Mutating a nanobody against a Deinococcus DcrB-related protein

The target is a DcrB-related protein from Deinococcus: MTTQYRPAFRLLTLSSLLLSAAALAYTDATDGFSVTAPTGWKQSSYPGTSVVFLAPKTVSAFNPNINVLVQAVPAGVTLKDYDAVTLDQITKLITDGKLISKKAVTLDGLKATQLNYTGRQGQYKLYFTQTYALVGKKAYVLTGTTIQGQQAALQPVMDGFVGAFKAKR

The starting nanobody, numbered sequentially along its chain: QVQLVESGGGLVQPGGSLRLSCVDSRSISSYRTNNWYRQAPGKERELVAALNVFGVTKYADSVKGRFTISRDNAKNTVYLQMRDLKPEDTAVYYCNLDLPWPLREYPWGQGTQVTVSS

Backbone model:
């Protein structure tokens, strides 16, 4: 899918920059959500995720990215239950995994948890900002990843991405 | 890095059964989503069955009612029980584990060949 860019109108050149900012929507009918690609980020794919967006520039040869993962959960699983499983996974499965913060937030008006944590993948020391909520029998998990120390650059992009997320109810 | 070893494949007649095994030597499968994939010659690898950390299963439409994924945590083993096998089930079968993206870093194993000859 090509980026939607509209030609500048010569008479309204000052306003033509507004036309070039058309956001690209991603709708996932199978997993029941929509998002807006962050401006300048490229859609990609990775097995086990619904969608991945890659930053336009690498950082120390790492490509910062944002993804959506949708996980089936049985009836009765609460956000607190999901928190416990996720925190356990961070400490047990992620190399050098360490929780930095946990906050109550909202995602598309739903109660949600934001986790910020660090870990290592090969030589990369990574920072993760992750927001998730439960809708029916699904967990929507939005994760942004960059190099440790670069989280201030990632967070506004991630906040915008989270703000544009819509879950099918 | 997680090491996963597939076994239990073989040659079987249509209508037959096989049980594939996926052994996780690091004992972390109960904390992850366990997936079975297959790849037939000339085709893309496709998800066949998944079992998540909460015990919820998912199956490809082509195998629903015939295949069952399960996990034995005491043996660190994930199974794919295949019944009523058909020629179109012929493929190399791979197991894999999910982590929250992007920390997933494990190579695909050798897989185990399932051949259903008619």
């Amino acid at each position: 899918m090509t980026t939607q860019y509209r030609p500048a109108f010569r008479l309204l050149t000052l306003s033509s920059l507004l036309l070039s900012a058309a956001a690209l929507a991603y709708t996932d009918a199978t997993d029941g959500f929509s998002v807006t690609a962050p401006t300048g980020w490229k859609q990609s794919s990775y097995p086990g995720t619904s969608v991945v967006f890659l930053a336009p520039k690498t950082v120390s040869a790492f490509n910062p990215n944002i993804n959506v993962l949708v996980q089936a959960v049985p009836a009765g699983v609460t956000l607190k239950d999901y928190d416990a499983v996720t925190l356990d996974q961070i400490t047990k499965l992620i190399t050098d995994g360490k929780l930095i913060s946990k906050k109550a937030v909202t995602l598309d008006g739903l109660k949600a948890t934001q986790l910020n944590y660090t870990g290592r993948q090969g030589q990369y020391k990574l920072y993760f900002t992750q927001t998730y909520a439960l809708v029916g029998k699904k967990a929507y998990v939005l994760t942004g990843t960059t190099i440790q120390g670069q989280q201030a650059a990632l967070q506004p992009v991630m906040d915008g991405f989270v703000g544009a997320f819509k879950a099918k109810r | 890095q997680v090491q996963l070893v597939e076994s239990g494949g073989g040659l079987v007649q249509p209508g037959g059964s096989l049980r594939l095994s996926c052994v996780d030597s690091r004992s972390i499968s109960s904390y992850r989503t366990n997936n079975w994939y297959r790849q037939a010659p000339g085709k893309e690898r496709e998800l066949v069955a998944a079992l998540n950390v909460f015990g919820v299963t998912k199956y490809a439409d082509s195998v629903k009612g015939r295949f069952t994924i399960s996990r034995d945590n005491a043996k660190n083993t994930v199974y794919l029980q295949m019944r009523d096998l058909k020629p179109e089930d012929t493929a190399v079968y791979y197991c894999n584990l999910d982590l929250p993206w992007p920390l997933r870093e494990y190579p695909w194993g050798q897989g185990t060949q399932v051949t259903v000859s008619s």

All structures and binding changes here are computed predictions, not laboratory measurements.

The first design carries F54L+D98E+P102F, and predicted affinity falls. In the starting nanobody, F54 in CDR2 lies against target Q71, V73, P74, V77, Y82 and V85, a largely hydrophobic patch. In CDR3, D98 grazes target G48, and the P102 backbone hydrogen-bonds to target Q121. The mutant cannot be placed reliably, and no single mutation can be blamed. The start remains the working design.

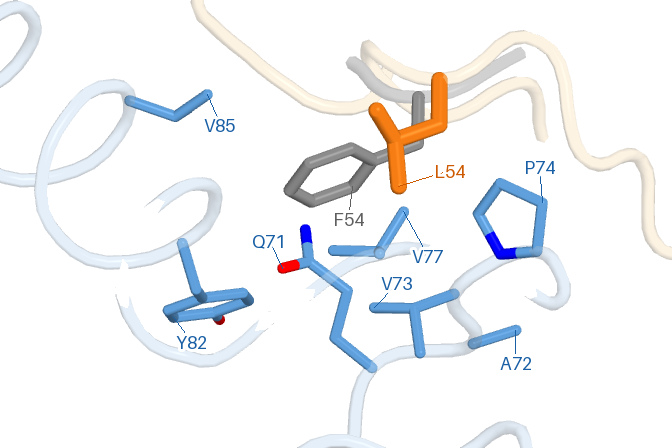
F54L, overlaid on the earlier pose near target V73, P74, Y82 and V85, with the old side chain gray, the new one orange and target residues blue. These views use one predicted model apiece and draw its polar contacts as dashes; the text counts only contacts that most of the models share.

With Y31R in CDR1, predicted affinity rises. The tyrosine rested on target helix residues D88, K92 and L93 and hydrogen-bonded to K92. Arginine keeps the packing on K92 and L93 and a backbone hydrogen bond to target Q89, while adding a salt bridge to D88. That charge pairing probably explains the gain. Y31R enters the working design.

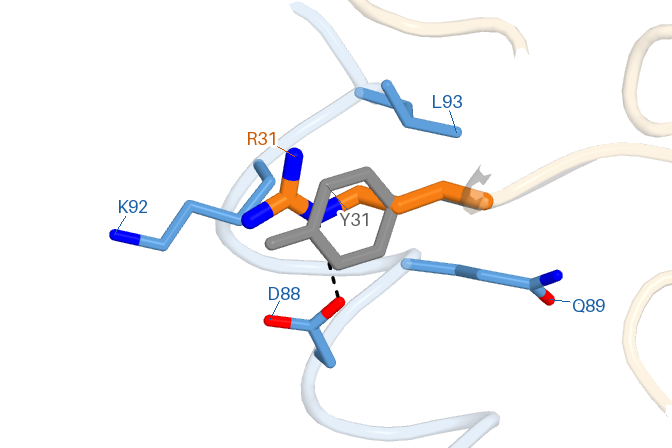
Y31R beside target D88, Q89, K92 and L93.

R104K in CDR3 leaves predicted affinity about the same. The arginine's backbone hydrogen bond to target Y46 gives way to a glancing contact between lysine and target Q121. Both side chains are long and positive, and the interface seems indifferent to the choice. The working design keeps R104.

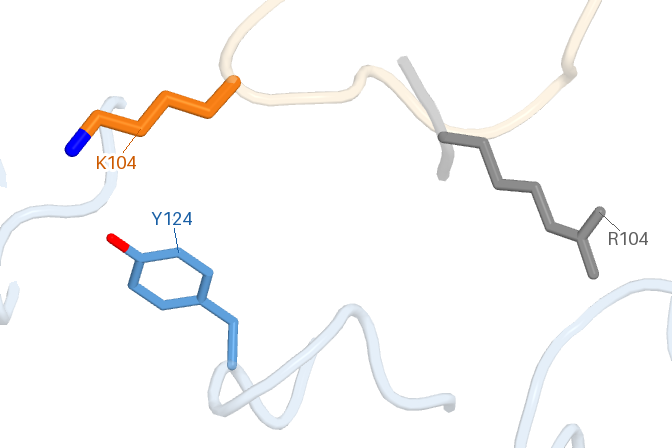
R104K near target Y124, with the old binder overlaid on the new pose.

Predicted affinity falls sharply with R31S+F54V+V56N. Serine cannot form the salt bridge to target D88, valine offers much less surface to the patch under binder F54, and polar asparagine replaces a CDR2 valine that lay on target A72, V73 and P74. Any of these could matter, and the model finds no dependable pose to examine. All three are discarded.

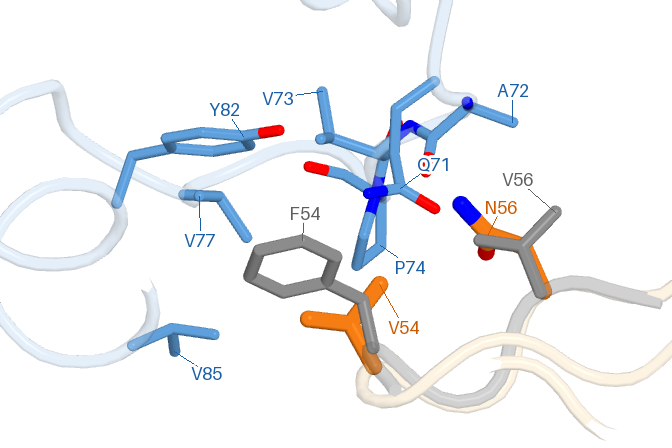
F54V and V56N, overlaid on the earlier pose beside target A72, V73, P74, Y82 and V85.

Next comes T33E+D98F+R104K, for which predicted affinity rises. D98 had no stable contact, whereas phenylalanine settles against target G48, a loop glycine whose exposed backbone can accommodate a flat ring. In CDR1, position 33 loses its light touch on target Q71, and position 104 loses its backbone bond to target Y46. The new packing is a plausible cause, but the mutations share the credit, and all three are carried forward.

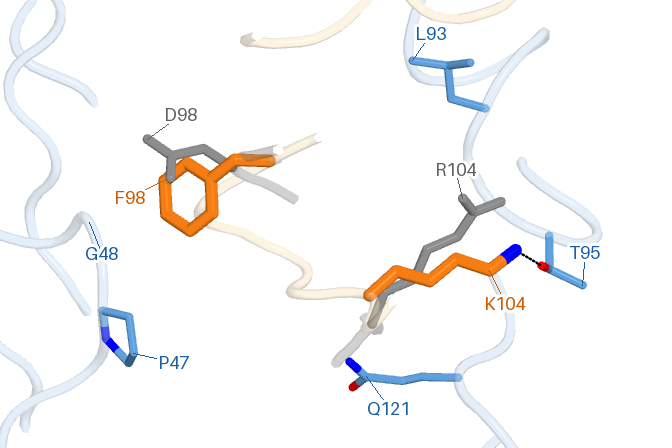
D98F and R104K with target P47, G48 and Q121.

F98E makes predicted affinity fall. Glutamate only brushes target G48, and the backbone of binder L103 loses a hydrogen bond to target Q121. This single change suggests that nonpolar packing suits the glycine loop better than an acidic group. F98 stays.

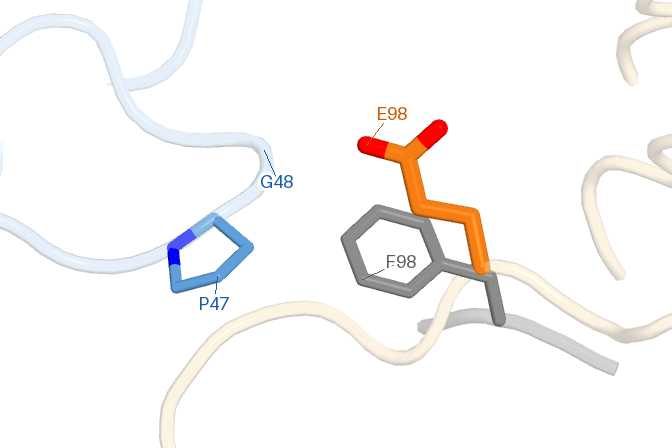
F98E beside target P47 and G48.

For F98L+P100M+K104I, all in CDR3, predicted affinity falls. L98 still meets target G48, M100 takes over proline's contact with target L69, and I104 gains one with target Q121. However, the pose shifts: binder Y37 reaches target P47, binder R31 sits close to the like-charged target K92, and the L103 backbone bond to Q121 disappears. Losing proline's rigidity may contribute, though this design cannot isolate it. None of the mutations is kept.

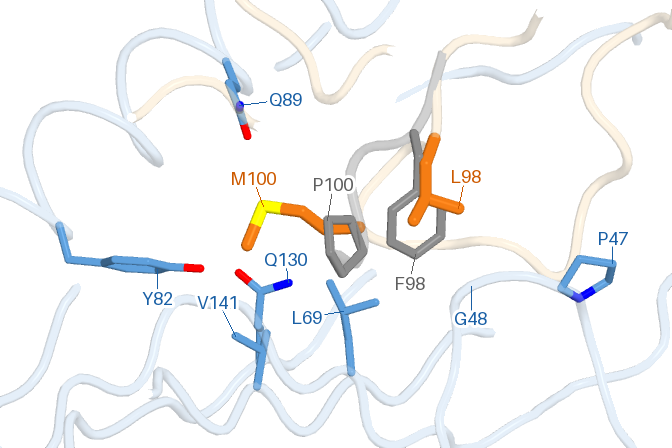
P100M and F98L near target P47, G48 and L69, with the old binder overlaid on the new pose.

Back in CDR1, R32F brings a rise in predicted affinity. Both side chains press against target L93, but phenylalanine does so without holding a charge beside that hydrophobic residue. Binder L99 now reaches L93 too, suggesting that a nonpolar cluster forms around it. F32 joins the working design.

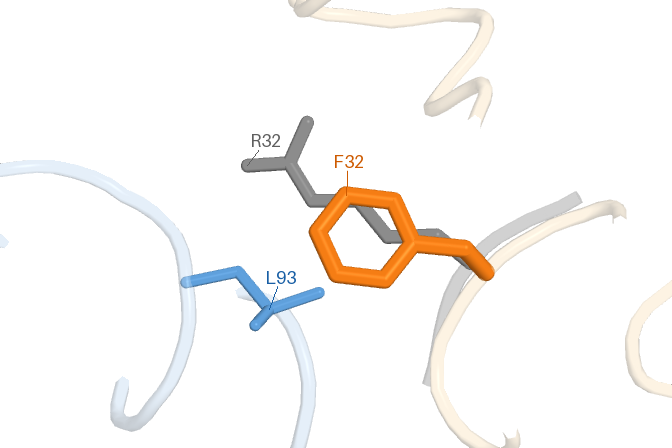
R32F next to target L93.

With F32L+P102A, predicted affinity rises. Leucine preserves the contact with target L93, while alanine gives up proline's packing on target I94 and F128 and only skims I94 and Q121. The gains appear elsewhere in CDR3: F98 meets target Y46, and W101 adds a backbone hydrogen bond to target N67 and packs against target L69. Removing proline may let the loop settle differently, but either mutation could be responsible. Both are retained.

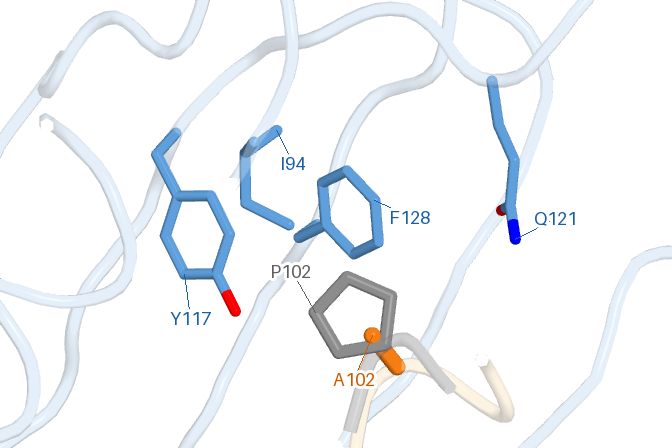
P102A among target I94, Y117, Q121 and F128.

Predicted affinity rises with F98V. Phenylalanine covered target Y46, P47 and G48, whereas valine makes only light contact with Y46 and P47. Its neighbors gain, however: binder P100 packs against G48, L103 reaches target N65, and the K104 backbone hydrogen-bonds to Y46. A smaller nonpolar residue apparently leaves room for the rest of CDR3 to fit. The working design takes V98.

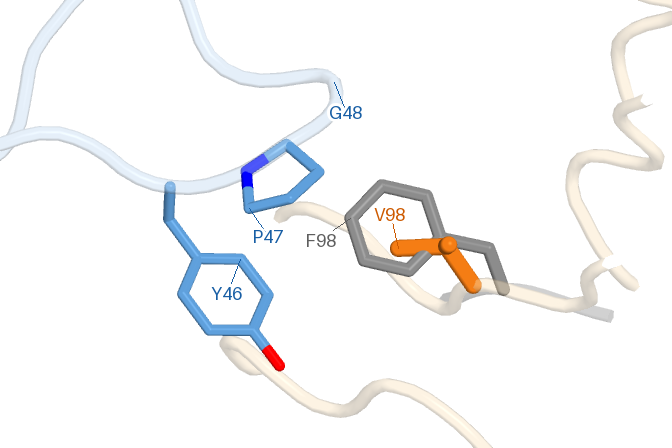
F98V beside target Y46, P47 and G48.

L32R restores the starting residue, and predicted affinity falls steeply. Arginine still lies against target L93, so that contact alone does not explain the drop. Farther away, binder N52 loses its hydrogen bond to target Q71, W101 its hydrogen bond to target Q89, and L103 its packing on target N67. As the earlier R32F result suggested, a charge seems to fit poorly here, perhaps unsettling the other loops. L32 is kept.

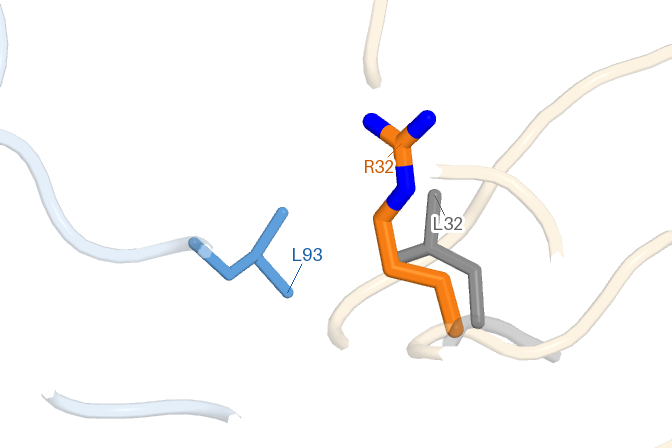
L32R next to target L93.

R31A produces a large fall in predicted affinity. Alanine loses the salt bridge to target D88 and scarcely reaches target Q89 and L93. The pose moves, and binder S30 steps in to hydrogen-bond with D88 and Q89 and pack on L93. Meanwhile binder I28 and L32 come off L93, and N52 loses its bond to target Q71. Arginine's length and charge appear to anchor CDR1, outweighing any repulsion from target K92, and R31 remains.

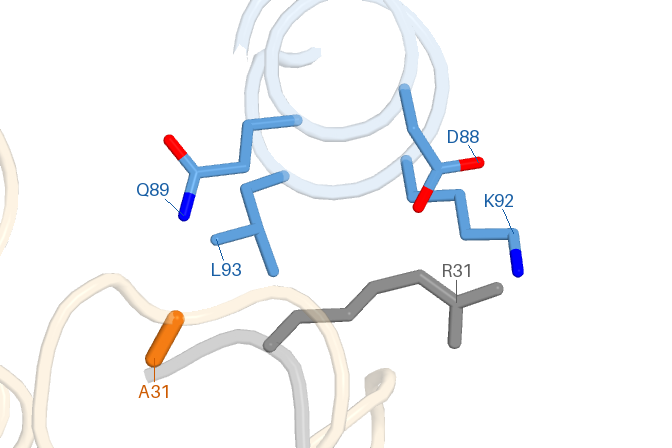
R31A beside target D88, Q89, K92 and L93.

When CDR2 receives N52L+F54Y, predicted affinity falls. Asparagine hydrogen-bonded to target Q71 and the backbone of target A72, which leucine's side chain cannot do. Tyrosine covers the same patch as phenylalanine, but binder V53, V56 and P100 lose their packing on target V85, P74 and L69, respectively. The missing hydrogen bonds are a likely cause, although tyrosine's added hydroxyl may also count. The working design is unchanged.

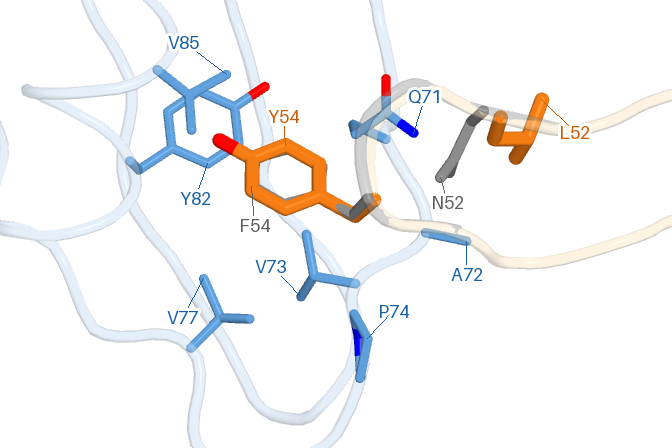
F54Y and N52L near target Q71, A72, P74, Y82 and V85.

F54L+L103V gives a fall in predicted affinity. L54 holds on to target V73, P74 and Y82 but no longer reaches Q71, V77 or V85. V103 still touches target Y46, yet loses leucine's backbone bond to it and the packing on target V52, N65 and N67. Binder N52 also loses its bond to Q71. Both replacements seem too small for their sites, though their effects cannot be separated, and neither is adopted.

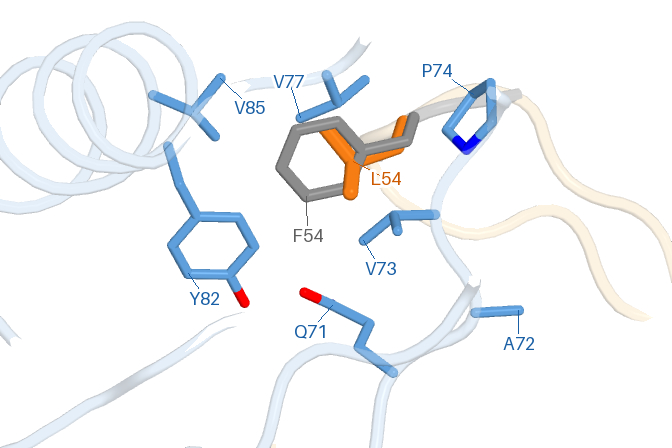
F54L against target Q71, V73, P74, V77, Y82 and V85.

With W101F, predicted affinity holds roughly steady. Phenylalanine retains the backbone bond to target N67 and the packing on target L69 and Q89. It gives up tryptophan's hydrogen bond to Q89 and its contacts with target I94, Y117 and T143. These losses would suggest a cost, so the contacts do not account for the result. W101 stays in the working design.

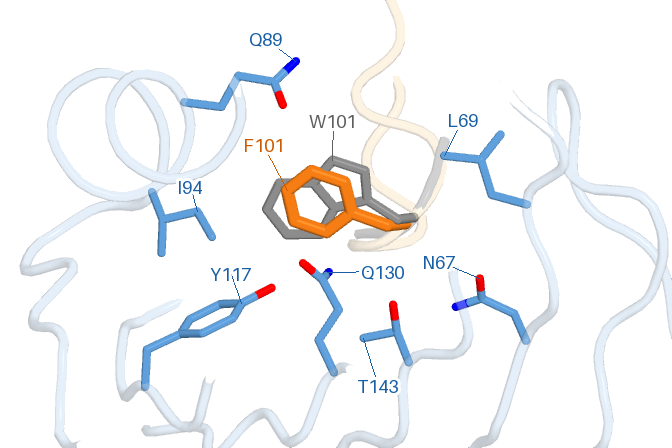
W101F among target N67, L69, Q89, I94, Y117 and T143.

The best design overall is the one produced by F98V. It differs from the start by Y31R+R32L+T33E+D98V+P102A+R104K, has a confidently modelled interface, and shows a large rise in predicted affinity.

Its sequence is: QVQLVESGGGLVQPGGSLRLSCVDSRSISSRLENNWYRQAPGKERELVAALNVFGVTKYADSVKGRFTISRDNAKNTVYLQMRDLKPEDTAVYYCNLVLPWALKEYPWGQGTQVTVSS

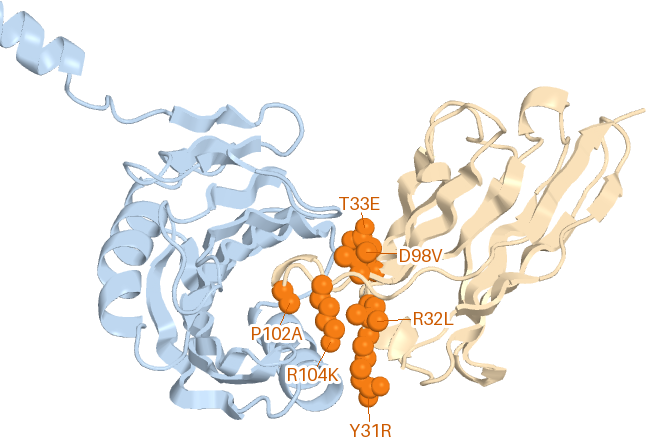
The whole final complex, with the target pale blue, the binder pale orange and side chains that differ from the start as orange spheres.

The predictions favor a binder that holds this target with all three loops. In CDR1, they favor arginine at 31 to pair with target D88, and a hydrophobic residue at 32 to join binder I28 and L99 around target L93. Alanine at 31 and arginine at 32 are the clearest things to avoid.

In CDR2, the models favor keeping N52 for hydrogen bonds to target Q71 and A72, with F54, flanked by V53 and V56, covering the hydrophobic patch around target V73, P74, Y82 and V85. Every design that replaced F54 fell in predicted affinity, although each also carried other mutations.

In CDR3, the predictions prefer a compact nonpolar residue at 98, beside the target's Y46 to G48 loop, over a bulky ring, and disfavor glutamate there. Either tryptophan or phenylalanine serves at 101 against target L69 and Q89, and either arginine or lysine at 104. Less certainly, they favor P100 against target G48 and L69, and a leucine at 103 that reaches from target Y46 to the neighboring strands. E33 and A102 arrived only alongside other mutations, so their own contributions remain unknown.